How can a small helical protein cover an oily patch while also satisfying the charged and polar groups around it? That is the problem posed by this site on the bacterial flagellar export chaperone FliS, where phenylalanines and leucines share a helical surface with carboxylates, amides and hydroxyls.

Target sequence: MSAKEAKLSHNPYQKASQAYQKKSDETLTPLQIVVELYKGMIKNTKLAKQSWQNSQLDAMCQYIDKNFSILEALQSNIDLEKGGEDAIFLNRFYTVIFSSLTLATSKPDPAAYFDEIASYIQQVHDRWYVLAYPGAALPQAQEAV

Starting minibinder: MRREEIRELQRRAREIFREIYRLVRLLGSKSKSPSDKKYIRKALKEKLEELKEFMRRLEEYLEEEEEEEVR

Folding the sequences together gives this model.
Amino acid sequence: MSAKEAKLSHNPYQKASQAYQKKSDETLTPLQIVVELYKGMIKNTKLAKQSWQNSQLDAMCQYIDKNFSILEALQSNIDLEKGGEDAIFLNRFYTVIFSSLTLATSKPDPAAYFDEIASYIQQVHDRWYVLAYPGAALPQAQEAV
Amino acid sequence: MRREEIRELQRRAREIFREIYRLVRLLGSKSKSPSDKKYIRKALKEKLEELKEFMRRLEEYLEEEEEEEVR
């Protein structure tokens, strides 16, 4: 999986973010919501890996499909008109993650391949995190969380 | 690239994964008779073969797409 890392200098979900913004008292900001969706995808990928290792085919398929649902939501809400190259990158990125999850059990070492998928999602997650939490430490420092 | 083709592949993948999930869950259900579970195992085996063939086709498609992206 070869990655060209896009700088997320403009929020390509700006339309969806505006429609979603109703309360700010105890709710996450729109960018923070994207971060939580990425965290969910990483978690589901790791659970799919564990389910595969435990021969729990139904659980594995469930976690993969949960990620498919997240990917559909993220991909369908990209503002391709105003998002520029970041929107183009994200659209391709979600397609790559979708196909990678589909193919994971066909690889020589599926557990390692699931880890590669999670790592790729983590890299893009970190770019969202910087935008969503200006000045905060990158998630590497949050392993103790 | 081929957006319609990619979307169709995505829909097919989701259908296959959902059906495998459903069939495996049915095999674990106490409400299904042994005779019912025989049919469910057969359906699961067939769906797993479909997934295997779909993966082969998807690999071929992605191999072609990767060559185009590098260029």

Every verdict on binding comes from a prediction, and the structures too are computed rather than measured. The binder's 71 residues form two helices that lie against the target. Each variant is made from, and compared with, the best design so far, called the baseline.

Q: Does Met55→Lys + Glu65→Leu in the binder sacrifice predicted binding strength?

A: No, predicted strength improves. On the binder's second helix, Met55 rests against target Leu103 and Ser106. Lysine lies along target Thr102 and Leu103 and hydrogen-bonds to Thr105 and Ser106, so a carbon chain with a polar tip plausibly suits this hydroxyl-rich patch. Binder position 65 has no stable target contact either way, though neither mutation is tested alone. Both are carried forward.

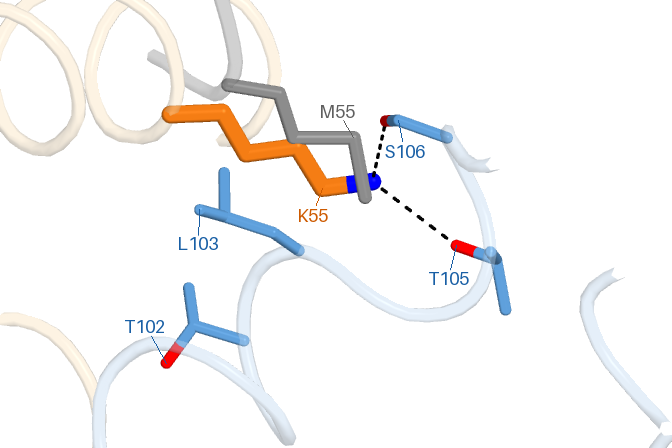
Met55→Lys beside target Thr102, Leu103, Thr105 and Ser106, with the old side chain gray, the new one orange and target residues blue. The close-ups each come from a single predicted structure, whose polar contacts are dashed; the discussion ignores those that don't recur across predictions.

Q: Is Arg25→Tyr + Glu66→Gln predicted to bind better than the baseline, worse, or the same?

A: Worse. On the first helix, binder Arg25 leans on target Asp58, which tyrosine only grazes, perhaps because it lacks the attracting charge. Binder Gln66 has no steady partner on the target. Elsewhere, the binder's Leu62 loses target Ser99 and its Glu69 loses a salt bridge to target Arg92. The baseline stays.

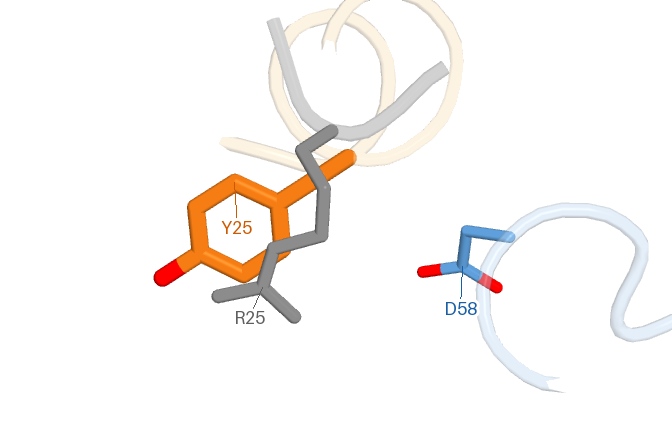
Arg25→Tyr beside target Asp58.

Q: Does Ile6→Tyr + Gln10→Phe leave modelled binding unchanged?

A: No, modelled binding goes up. Early in the first helix, binder Ile6 touches target Thr95, while binder Gln10 hydrogen-bonds to target Gln75 and touches Phe98. The new Tyr6 takes over that hydrogen bond and lies against target Gln75, Thr95 and Phe98. The new Phe10 settles among target Phe68, Leu71, Glu72 and Phe98.

Together the rings appear to cover more nonpolar surface while keeping a partner for the target's amide. That seems to outweigh the contacts lost by binder Arg3, Leu9 and Ala13. Both mutations join the baseline.

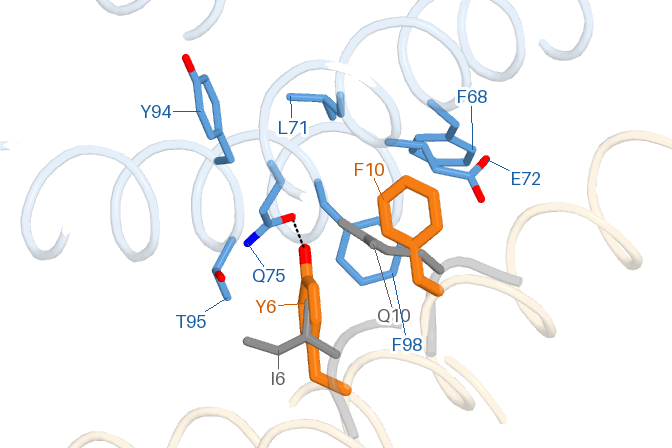
Ile6→Tyr + Gln10→Phe among target Phe68, Leu71, Glu72, Gln75, Thr95 and Phe98.

Q: Does Tyr6→Arg + Arg25→Lys cost us anything in predicted binding?

A: Yes, a great deal is lost. Binder Arg6 keeps the hydrogen bond to target Gln75 but not the contact with Phe98, and binder Lys25 scarcely reaches target Asp58. New contacts from binder Leu9 and Ala13 do not compensate. The hydrogen bond may be insufficient without the ring, although either mutation could be responsible. Neither is kept.

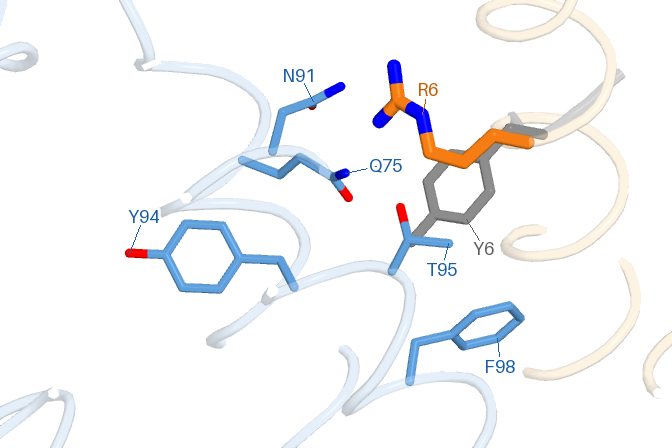
Tyr6→Arg near target Gln75, Thr95 and Phe98.

Q: Which direction does computed binding move with Tyr6→Phe + Leu48→Met?

A: Steeply downward. Binder Phe6 still meets target Gln75, Thr95 and Phe98, but has no hydroxyl to bond with Gln75. Position 48, on the binder's second helix, only brushes target Leu57 before and after. The missing hydrogen bond is the likelier cause, though it is not isolated. The baseline stands.

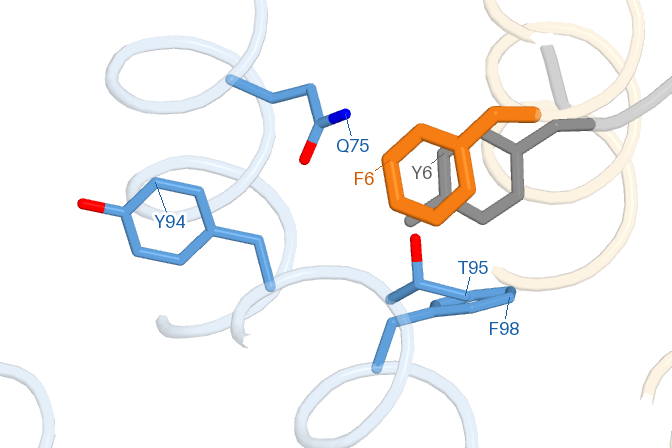
Tyr6→Phe near target Gln75, Tyr94, Thr95 and Phe98.

Q: In deciding what to keep, should we expect Arg14→Lys + Tyr21→Gly to bind worse than the baseline?

A: Yes, far worse. Midway along the first helix, binder Arg14 forms salt bridges with target Asp65 and Glu72 and touches Phe68 and Ser69. Lysine here retains only Phe68. Binder Tyr21 covers target Asp58 and Gln62, whereas glycine makes only glancing contact and may also loosen the helix. Both mutations are dropped.

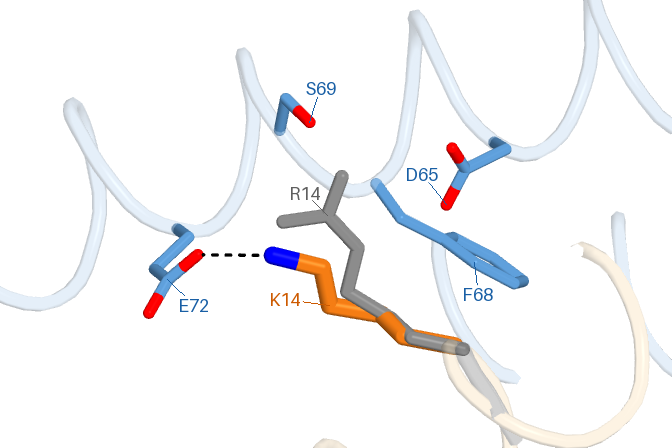
Arg14→Lys facing target Asp65, Phe68, Ser69 and Glu72.

Q: Does Arg11→Ala + Arg14→Lys sacrifice modelled binding strength?

A: Yes, and heavily. This time binder Lys14 keeps both salt bridges, touches target Phe68 and hydrogen-bonds to Ser69. Binder position 11 has no lasting target contact as either residue. The contacts do not explain the loss, and the variant is set aside.

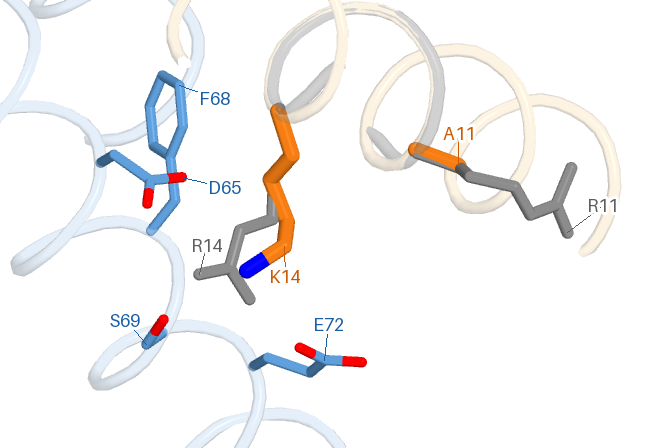
Arg11→Ala + Arg14→Lys with target Asp65, Phe68, Ser69 and Glu72.

Q: Is Leu9→Tyr + Val24→His better, worse, or the same as the baseline in predicted binding?

A: Much worse. On the first helix, binder Tyr9 rests on target Phe98, which leucine hardly reached, and binder Tyr21 gains a hydrogen bond to target Gln62. However, binder His24 keeps only target Asp58, giving up valine's contact with Leu57. A polar ring may fit poorly beside that leucine, or the added tyrosine may contribute. Neither is retained.

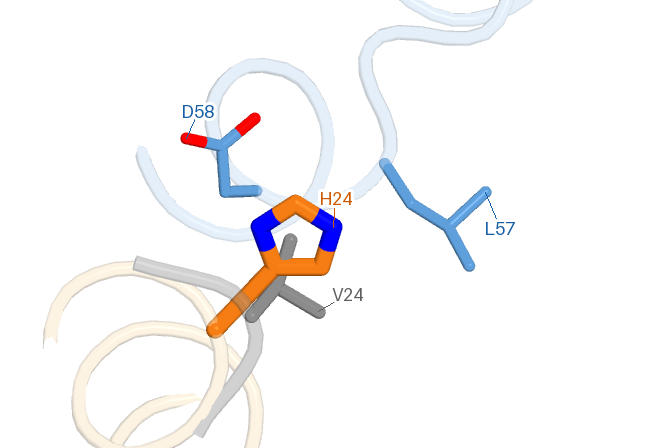
Val24→His beside target Leu57 and Asp58.

Q: Does Phe17→His + Glu59→Asp leave expected binding unchanged?

A: No, expected binding falls sharply. In the baseline, binder Phe17 sits among target Cys61, Ile64, Phe68 and Thr102, and binder Glu59 touches target Leu103. The variant cannot be placed reliably, so its contacts are unknown. Histidine may be too small and polar for that largely oily site. The baseline remains.

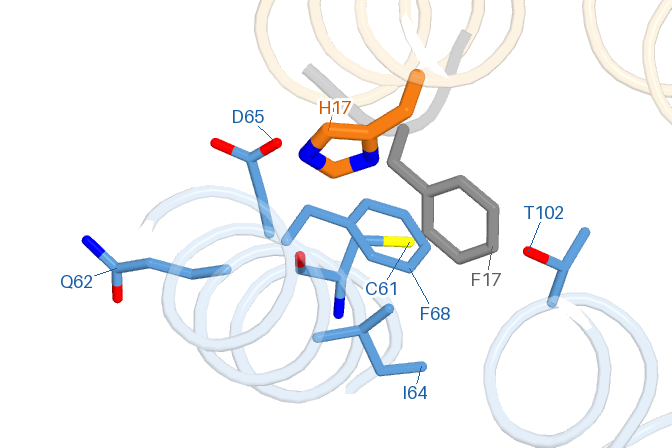
Phe17→His, laid onto the earlier design's pose, near target Cys61, Ile64, Phe68 and Thr102.

Q: Does Phe17→Leu + Arg25→Lys cost anything in computed binding?

A: Yes, the cost is large. Binder Leu17 still reaches target Ile64 and Phe68 but loses Cys61 and Thr102, suggesting that size and shape matter as well as oiliness. Binder Lys25 again hardly meets target Asp58 and may share the blame. A new hydrogen bond from binder Arg14 to target Ser69 does not rescue the variant, which is dropped.

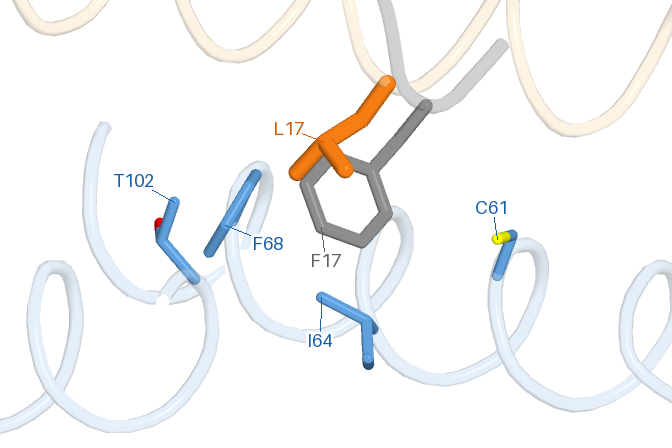
Phe17→Leu among target Cys61, Ile64, Phe68 and Thr102.

Q: Which way does predicted binding move with Arg14→Lys + Gly28→Lys?

A: It stays roughly flat. Binder Lys14 loses both salt bridges and keeps only target Phe68. Farther along the first helix, where glycine had no steady contact, Lys28 forms a salt bridge with target Asp58 and a hydrogen bond to Gln56. That gain may offset the loss, but the baseline is not replaced.

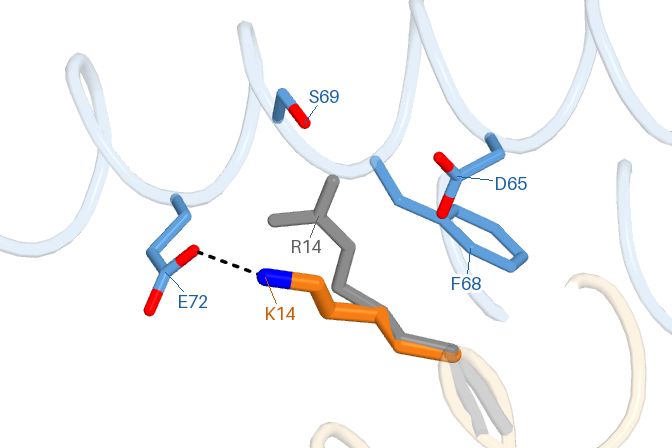
Arg14→Lys opposite target Asp65, Phe68, Ser69 and Glu72.

Q: Should Arg3→Gln + Arg14→Leu be expected to bind worse than the baseline?

A: Yes, much worse. Binder Arg3 only skims target Leu80, so it has little contact to lose, whereas leucine at binder position 14 cannot pair with target Asp65 or Glu72. An oily group between those acids is a plausible liability, but no trustworthy bound structure emerges to check it. Neither mutation is kept.

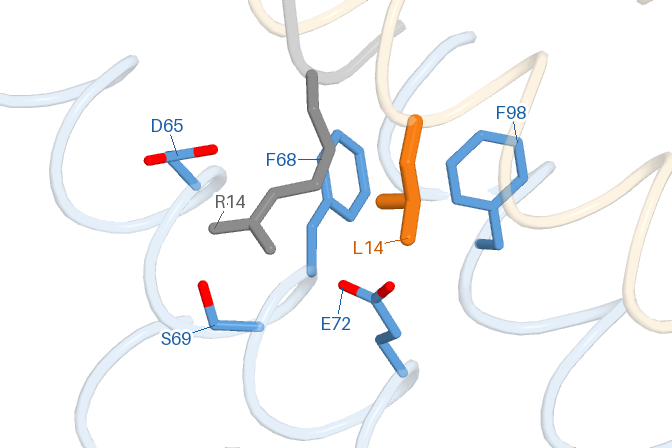
Arg14→Leu near target Asp65, Phe68, Ser69 and Glu72.

Q: Does Phe17→Tyr + Ile20→Thr sacrifice computed binding strength?

A: Yes, a large amount. Tyrosine brings a hydroxyl to the mostly nonpolar surroundings of binder position 17. Threonine makes binder position 20 smaller and more polar, where isoleucine lay on target Leu57 and Cys61. Either could disrupt packing, though the variant's placement is too uncertain to say. The baseline holds.

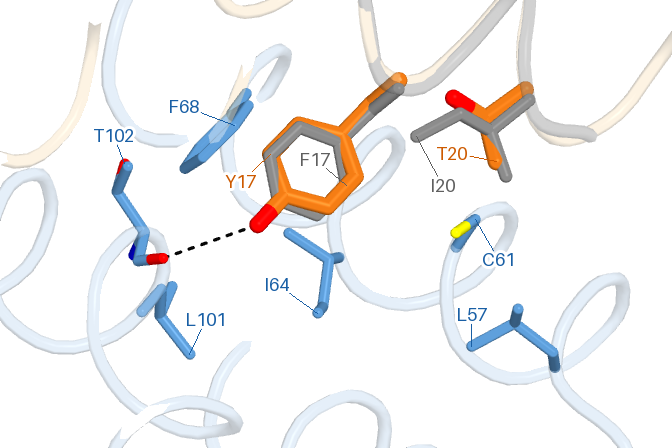
Phe17→Tyr + Ile20→Thr near target Leu57, Cys61, Ile64, Phe68 and Thr102.

Q: For modelled binding, is Arg14→Met + Glu69→Val better, worse, or the same as the baseline?

A: Far worse. The binder gives up the charges behind its salt bridges to target Asp65 and Glu72 from position 14, and to target Arg92 from the end of its second helix. Losing charge pairing on both helices could explain the result, but there is no dependable model of this complex. The variant is discarded.

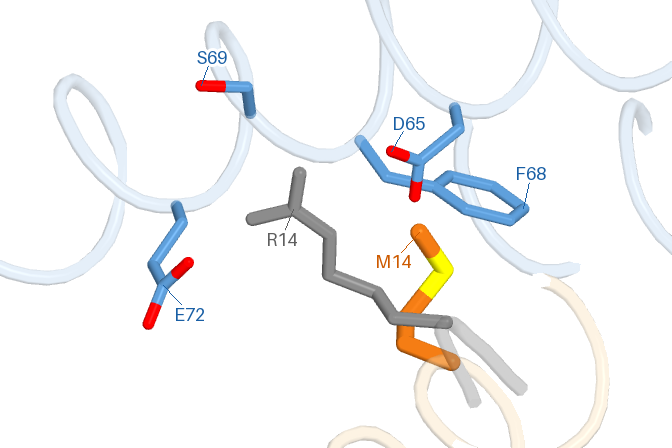
Arg14→Met, laid onto the earlier design's pose, near target Asp65, Phe68, Ser69 and Glu72.

Q: Does Arg14→Ser + Lys55→Gln leave predicted binding unchanged?

A: Yes, essentially. Binder Ser14 trades arginine's contacts for a hydrogen bond to target Asp65. Binder Gln55 bonds to target Thr105 and the backbone of Thr102, and touches Leu103 and Ser106. Other contacts shift: for instance, binder Glu59 leaves target Leu103 for a salt bridge with target Lys107. Position 14 can apparently do without a charge in this combination. The baseline is retained.

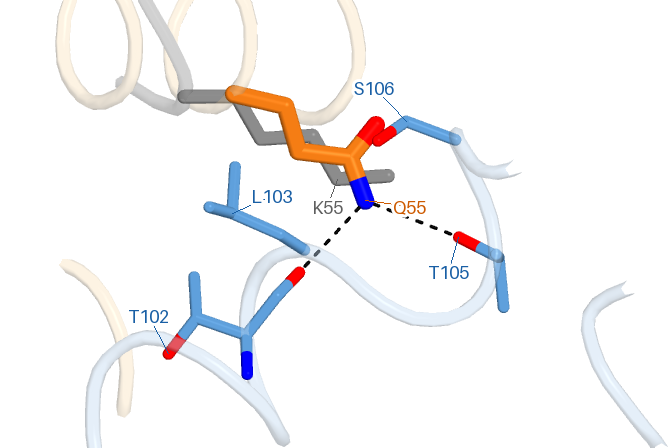
Lys55→Gln beside target Thr102, Leu103, Thr105 and Ser106.

Q: Does Tyr6→Arg + Tyr21→His cost us any expected binding?

A: Yes, a lot. Binder Arg6 still touches target Gln75, but hydrogen-bonds to Asn91 instead and leaves Thr95 and Phe98. Binder His21 stays against target Gln62 and bonds to the backbone of Asp58. The loss again fits a need for the ring at binder position 6, although the histidine may matter too. Neither goes forward.

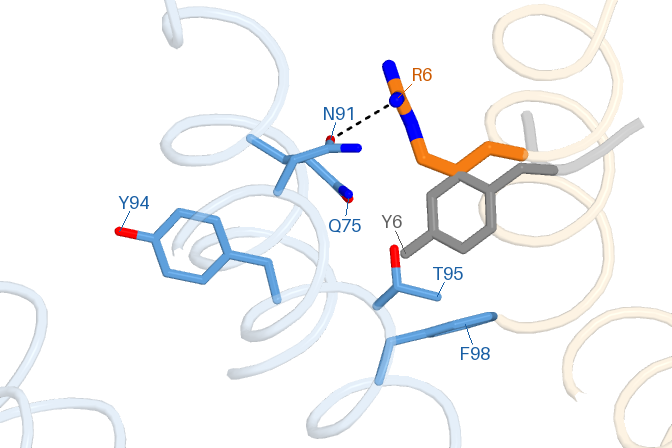
Tyr6→Arg near target Gln75, Asn91, Thr95 and Phe98.

Q: Which direction does modelled binding take with Arg14→Phe + Glu59→Gln?

A: Sharply downward. Phenylalanine at binder position 14 offers no polar partner to target Asp65 or Glu72, and binder position 59, which touched target Leu103, loses its charge. As with leucine and methionine at position 14, no convincing bound arrangement appears, hinting that nonpolar residues are unwelcome there. The baseline stays.

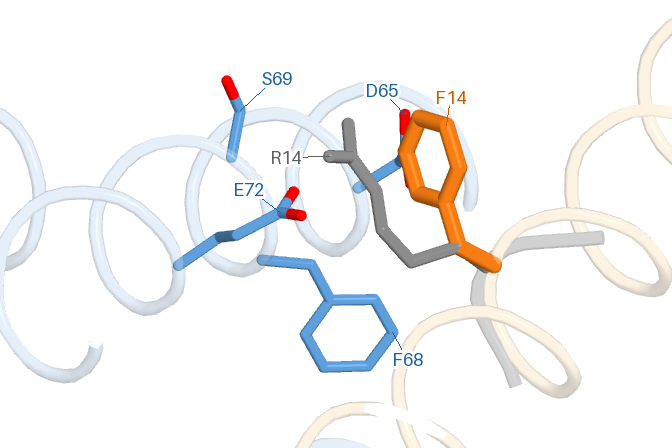
Arg14→Phe, laid onto the earlier design's pose, near target Asp65, Phe68, Ser69 and Glu72.

Q: In choosing designs to keep, should we predict worse binding for Arg14→His + Leu62→Asn than for the baseline?

A: Yes, far worse. Binder His14 still touches target Phe68 and Ser69, but its links to Asp65 and Glu72 become hydrogen bonds. On the second helix, binder Asn62 only brushes target Ser99, where leucine sat, and binder Val24 also loses target Leu57. Since other variants tolerate losing these salt bridges, weaker packing may be part of the cause. The variant is not kept.

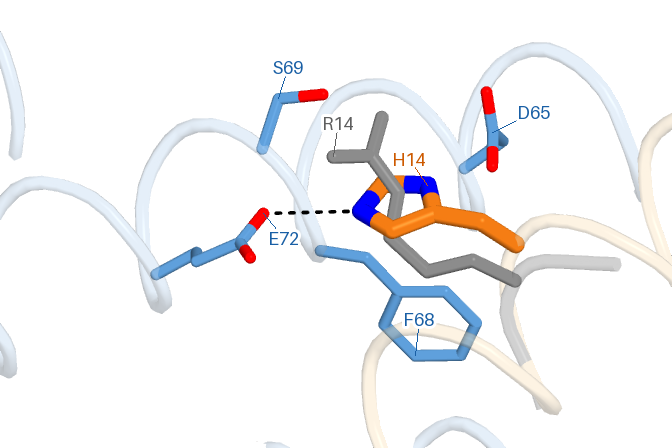
Arg14→His facing target Asp65, Phe68, Ser69 and Glu72.

The best design overall carries Ile6→Tyr + Gln10→Phe + Met55→Lys + Glu65→Leu. It is predicted to bind better than the start, and its interface is modelled with confidence.

Final sequence: MRREEYRELFRRAREIFREIYRLVRLLGSKSKSPSDKKYIRKALKEKLEELKEFKRRLEEYLEELEEEEVR

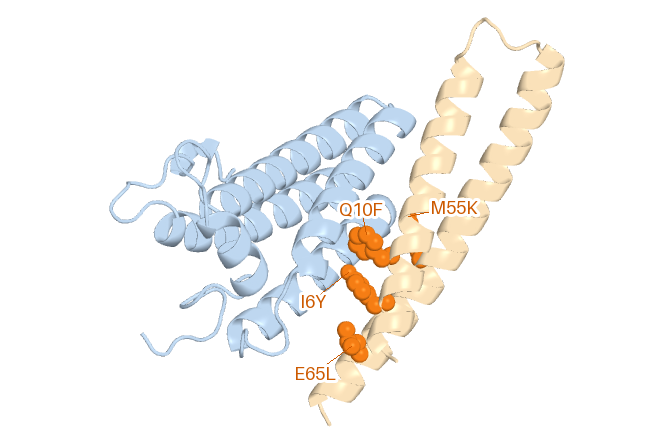
The whole final complex, with the target pale blue, the binder pale orange and side chains that differ from the start as orange spheres.

The predictions favor a stripe of aromatic residues along the binder's first helix. Tyr6 supplies both a ring for target Phe98 and a hydroxyl for target Gln75. Binder Phe10 spans target Phe68 and Phe98, and binder Phe17 fills the space among target Cys61, Ile64, Phe68 and Thr102. Beyond them, the binder's nonpolar Ile20 and Val24 cover target Leu57, while its Tyr21 and Arg25 lie against target Asp58.

Around this stripe, the predictions favor polar partners. Binder position 14 is well served by arginine between target Asp65 and Glu72, with lysine or serine breaking even only alongside new contacts elsewhere. On the second helix, position 55 suits a long side chain with a polar tip for target Thr105 and Ser106. Binder Phe54, Leu58 and Leu62 provide packing, and binder Glu69 pairs with target Arg92.

Because mutations come in pairs, advice on any one position is an inference. With that caution, the predictions argue against removing either the ring or the hydroxyl at binder position 6, placing a nonpolar residue at 14, making 17 smaller or more polar, and giving up the packing at 20, 21, 24, 25 or 62.